The target is a cupin from Phycicoccus sp. Soil803, possibly a single domain of it.

Target sequence (residues cited without a prefix): MHRDLEVGEPVALTPLPVSTVQQGSPEAGSRKLAALGVAEVGLWEMTPGAATDVEVDEVFVVLRGDATVAFDDGESIELGPGSVVRLRAGDRTVWTVRETLRKIYIS

Starting antibody Fv (heavy chain H:, light chain L:, each numbered sequentially): VH: QVQLVQSGAEVAKPGTSVKLSCKASGYDSVTYYAQWVKQRPGQGLEWIGTINEVFGTTGYAQKFQGKATLTADKSSKTVYMHLSSLASEDSAVYYCARLIITDRSKQEYWGQGTSVTVSS VL: DIVMTQSHLSMSTSLGDPVSITCKASQDVSNRLAWYQQKPGQSPRRLIYSASKRDIGVPDRFTGSGAGTDFTFTISSVQAEDLAVYYCQQFTGRRSTFGGGTKLEIK

All structures and binding verdicts here are computed, and none has been checked by experiment.

Step 1. What affinity change is expected from H:D28->S, H:Y33->I and L:F91->Y?

Result: A decrease. H:Y33 lies against D73 and G74, whereas isoleucine reaches only G74. H:S28 gains a backbone hydrogen bond to Q23, but L:Y91 makes no lasting contact and H:K74 loses its bond to Q22. Poorer coverage of D73 may contribute.

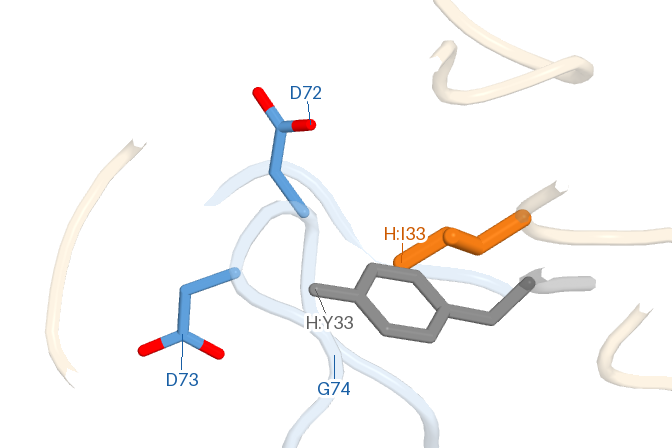
H:Y33->I beside D72, D73 and G74, with the old side chain gray, the new one orange and target residues blue. Throughout, dashed lines are the polar contacts of just the one model drawn; the discussion ignores those that don't recur across predictions.

Step 2. Which is predicted to bind more tightly, the parent sequence or a variant with H:Y32->W, H:N52->R, H:F55->L and H:D103->E?

Result: The parent, by far. The variant cannot be placed reliably. In the parent, H:Y32 hydrogen-bonds to T96, H:N52 bonds to D72, and H:F55 spreads across T52, D72, R92, T93 and V94. Disturbing all these together probably costs too much.

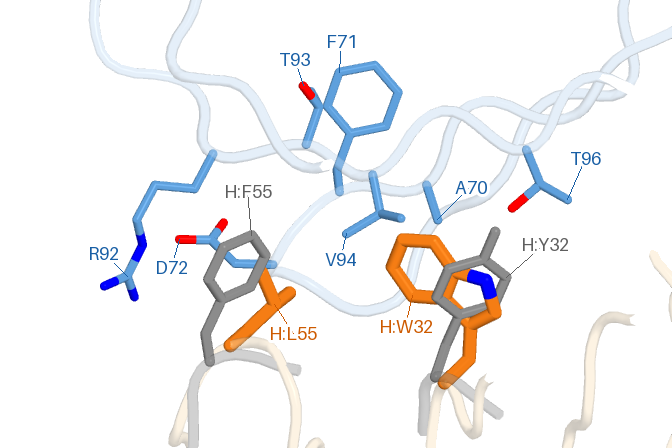
H:Y32->W and H:F55->L near A70, D72, R92, V94 and T96.

Step 3. H:F55->W, H:T57->N and L:R32->Y: keep or toss, going by predicted binding?

Result: Toss; it worsens sharply, with no dependable binding mode. H:T57 hydrogen-bonds to D72 and R92, and L:R32 forms salt bridges with D73 and E75. Tyrosine cannot supply that positive charge, and tryptophan may be too bulky for the H:F55 site.

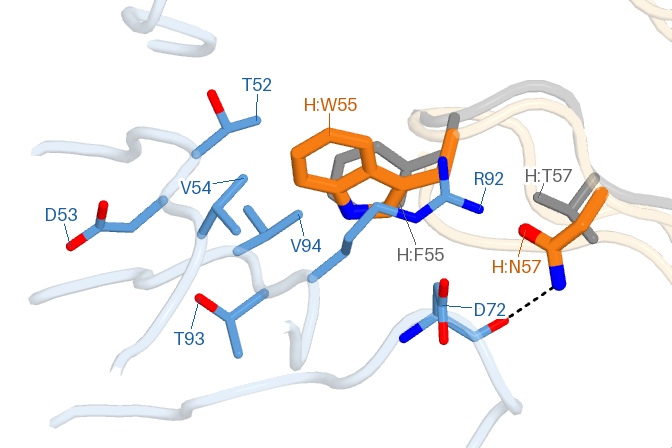
H:F55->W and H:T57->N near T52, D72, R92 and V94.

Step 4. How should modelled affinity respond to H:Y32->W, H:N52->R, H:V54->D and L:F91->R?

Result: It falls steeply, and the model finds no convincing placement. H:V54 rests on V94, a nonpolar contact that aspartate suits poorly. The swaps at H:32 and H:52 recur from step 2, making them suspects, though neither is isolated.

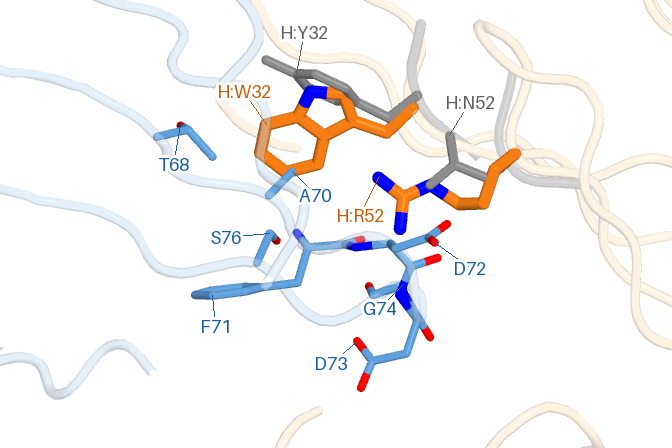
H:N52->R and H:Y32->W, overlaid on the parent's pose, near A70, F71, D72 and D73.

Step 5. Compare the parent with a variant carrying H:D28->K, H:V30->I, H:L99->I and H:D103->E: which has the tighter predicted binding?

Result: The variant, which becomes the parent sequence. The larger isoleucine at H:30 keeps valine's contact with Q23 and also reaches A50. The other swapped residues only graze the target, so the added packing is a plausible, unproven cause.

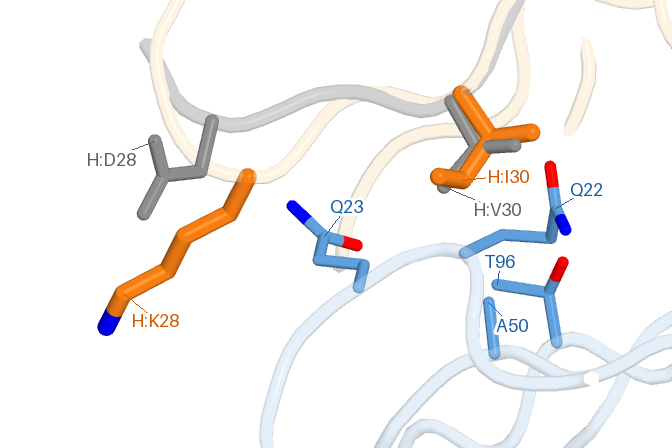
H:V30->I and H:D28->K near Q22, Q23, A50 and T96.

Step 6. Are H:K28->T, H:I30->L, H:F55->H and H:T57->W worth keeping for predicted binding?

Result: No; it drops heavily, leaving no trustworthy pose. Histidine is smaller and more polar than the phenylalanine lying across V94, and tryptophan lacks the compact hydroxyl that H:T57 offers D72 and R92. Either could be responsible.

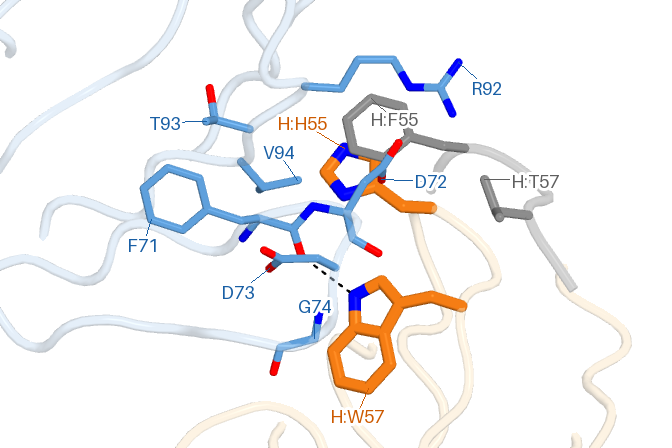
H:F55->H and H:T57->W near D72, R92, T93 and V94.

Step 7. What is the expected effect on affinity of H:S29->L, H:G56->D, H:I101->D and H:T102->S?

Result: A decrease. H:I101 covers T68 and T96; aspartate keeps T96 and forms a salt bridge with R98, but gives up T68. Meanwhile H:Y33 leaves D73 and H:T57 loses its bond to R92. An exposed charge pair may not repay those losses.

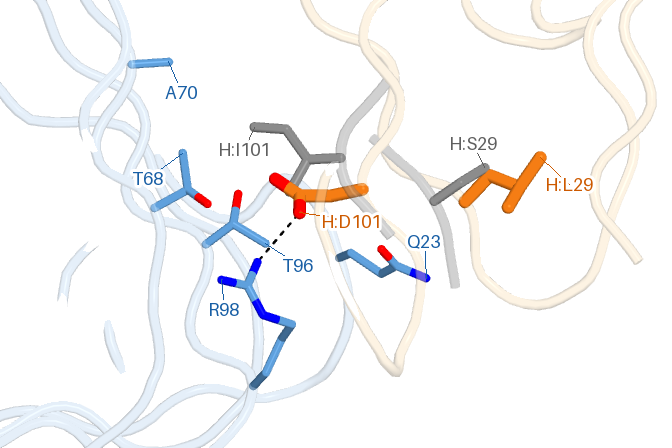
H:I101->D and H:S29->L near Q23, T68, T96 and R98.

Step 8. Which does the model expect to bind better, the parent or its H:N52->Y variant?

Result: The parent. Asparagine hydrogen-bonds to both the side chain and backbone of D72. Tyrosine instead leans on D72, D73 and G74 and bonds to the D73 backbone, while H:T57 loses its bond to D72 and H:Y33 its contact with D73. The ring seems to crowd a close-fitting polar network.

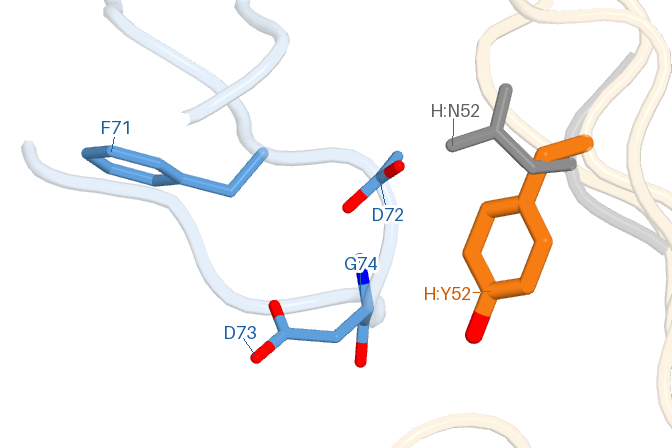
H:N52->Y beside F71, D72, D73 and G74.

Step 9. H:S105->T, H:K106->P and H:E108->F: keep or toss, on computed binding?

Result: Keep; it improves, giving a new parent sequence. H:T105 now sits against E78, and H:P106 trades lysine's hydrogen bond to S76 for packing on T68 and E78. The H:R104 backbone also bonds to R98, while H:F108 makes no stable contact. Proline may steady this CDR-H3 loop against the target's strands, though the swaps are not tested separately.

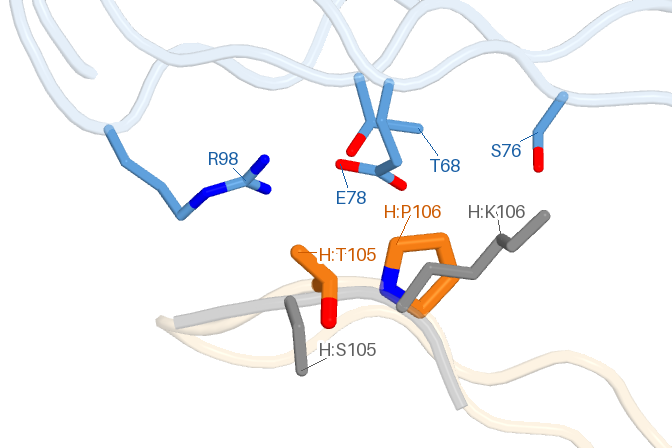
H:K106->P and H:S105->T near T68, S76, E78 and R98.

Step 10. What change in affinity is predicted for H:Y32->E?

Result: A decrease. The tyrosine lies over A70 and G74. With glutamate the binder shifts: the new residue bonds to Q23 and T96 and touches V94, while H:R104 loses its bond to R98. Small residues such as A70 and G74 leave room for a flat ring, which new hydrogen bonds apparently cannot replace.

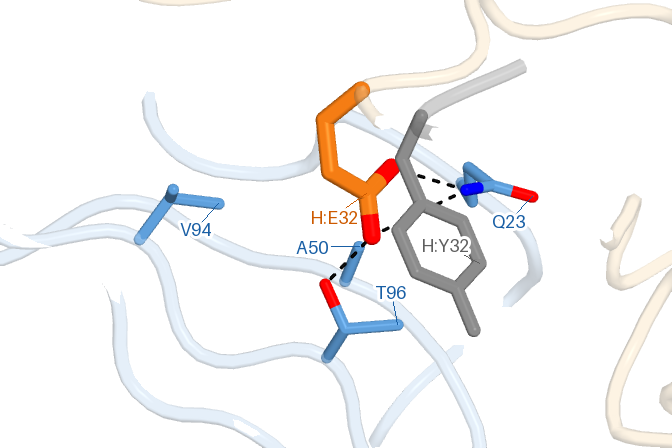
H:Y32->E near Q23, A50, V94 and T96, with the old binder overlaid on the new pose.

Step 11. Between the parent and a variant with H:F55->D, H:T57->G, H:E103->D and H:R104->N, which is modelled as the tighter binder?

Result: The parent, by a wide margin; the variant's position is unresolved. Aspartate removes the broad ring and brings a negative charge near D72, while glycine removes the hydroxyl bonded to D72 and R92. These CDR-H2 losses are the likeliest explanation.

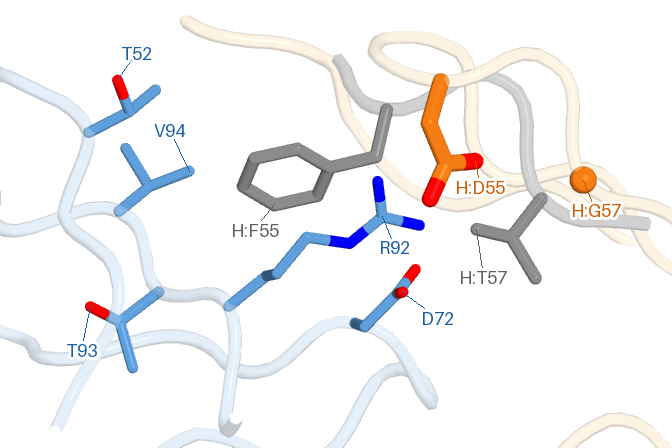
H:F55->D and H:T57->G, overlaid on the parent's pose, near T52, D72, R92 and V94.

Step 12. Does predicted binding argue for keeping H:Y33->F, H:F55->I, H:E103->L and H:P106->G?

Result: No; it worsens, and the binder moves. H:I55 retains only T52, while H:F33 leaves D73 and G74 to take over most of the old H:F55 site. H:G106 exchanges proline's packing for a backbone bond to S76. The move suggests that the surface around R92 and V94 favors an aromatic ring.

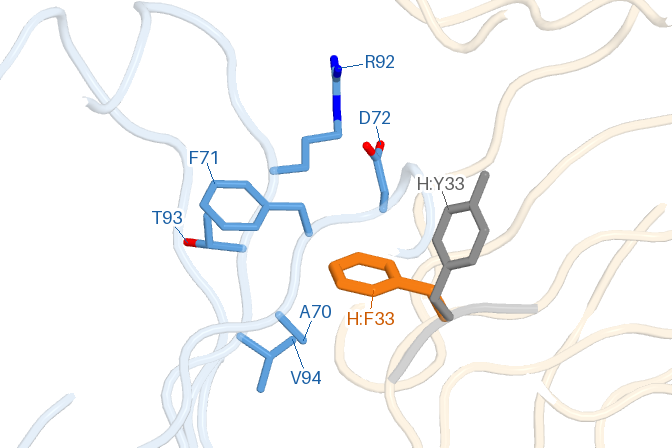
H:Y33->F near F71, D72, R92, T93 and V94, with the old binder overlaid on the new pose.

Step 13. What do H:S29->R, H:I30->S, H:I101->A and H:T105->E do to expected affinity?

Result: They lower it greatly, and no credible pose emerges. Both isoleucines touch T96 in the parent, so shrinking them probably strips away packing. Glutamate at H:105 could also repel E78, and arginine at H:29 could repel R98.

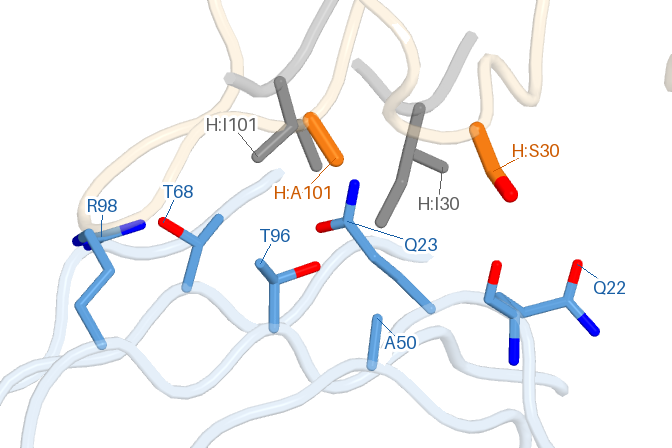
H:I30->S and H:I101->A, overlaid on the parent's pose, near Q23, T68, T96 and R98.

Step 14. Set H:S29->Y against the parent: which is predicted to hold the target more tightly?

Result: The variant, now the parent sequence. Serine only brushes Q23, whereas tyrosine stretches across Q23, T96 and R98. H:I30 moves from Q23 to Q22 and V94, and H:I101 regains T68. This lone swap earns the credit, probably by covering surface that serine cannot reach.

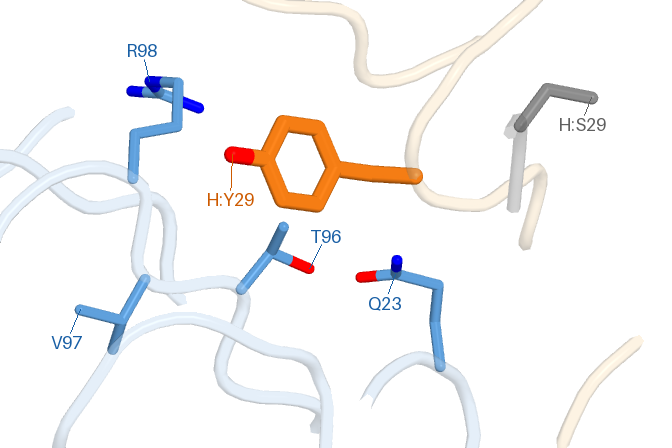
H:S29->Y beside Q23, T96, V97 and R98.

Step 15. H:N52->Y on this parent: keep or toss, by predicted binding?

Result: Toss; it worsens greatly. Asparagine here bonds to the backbone of F71 and D72, and tyrosine replaces those bonds with packing on D72, D73 and G74. H:Y32 loses G74 and H:Y33 loses D73. As in step 8, the ring appears to displace its neighbors.

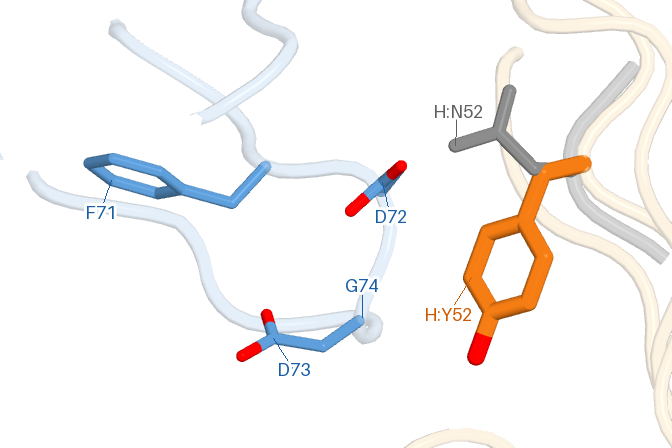
H:N52->Y against F71, D72, D73 and G74.

Step 16. What affinity change is computed for H:Y33->T, H:V54->K, H:I101->T and H:T102->I?

Result: A large decrease, with no reliable placement. Threonine offers less surface than H:Y33 does to D73 and G74, or H:I101 to T68 and T96, and lysine puts a charge beside nonpolar V94. Their separate effects are unknown.

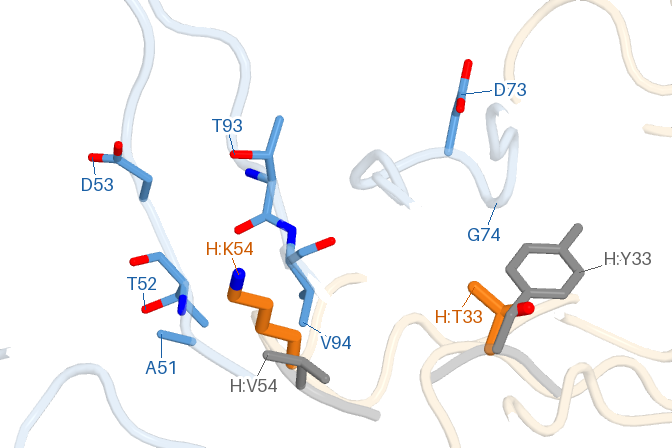
H:V54->K and H:Y33->T, overlaid on the parent's pose, near T52, D73, G74 and V94.

The best design combines the swaps from steps 5, 9 and 14. It is predicted to bind far better than the start, with moderate confidence in the modelled interface.

Final sequence: VH: QVQLVQSGAEVAKPGTSVKLSCKASGYKYITYYAQWVKQRPGQGLEWIGTINEVFGTTGYAQKFQGKATLTADKSSKTVYMHLSSLASEDSAVYYCARIIITERTPQFYWGQGTSVTVSS VL: DIVMTQSHLSMSTSLGDPVSITCKASQDVSNRLAWYQQKPGQSPRRLIYSASKRDIGVPDRFTGSGAGTDFTFTISSVQAEDLAVYYCQQFTGRRSTFGGGTKLEIK

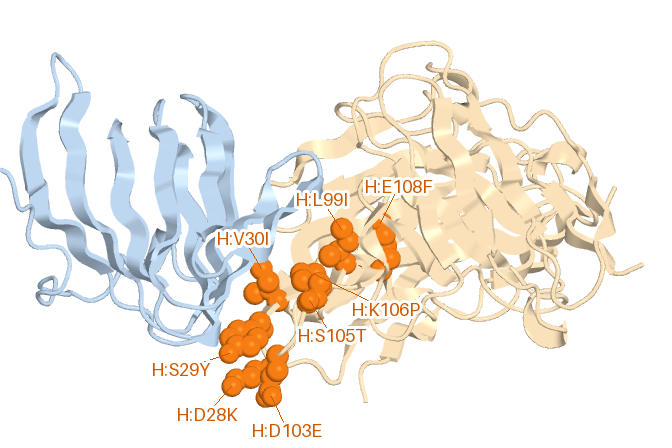
The final complex, with the target pale blue, the binder pale orange and side chains that differ from the start as orange spheres.

The predictions favor a small polar network around D72, with H:N52 bonding to the target backbone and H:T57 to D72 and R92, while a positive L:R32 pairs with D73. Around it they favor aromatic rings: H:F55 across R92 to V94, H:Y32 over A70 and G74, H:Y33 over D73 and G74, and H:Y29 across Q23, T96 and R98. Compact side chains complete the fit, with H:I30 and H:V54 on V94, H:I101 on T68 and T96, and H:T105 and H:P106 against E78.

Single swaps give the clearest guidance: the model prefers tyrosine at H:29 and disfavors tyrosine at H:52 and glutamate at H:32. Grouped swaps suggest, less certainly, that a design should avoid replacing H:F55 or H:T57, shrinking H:Y33 or the isoleucines at H:30 and H:101, or placing a charge at H:54.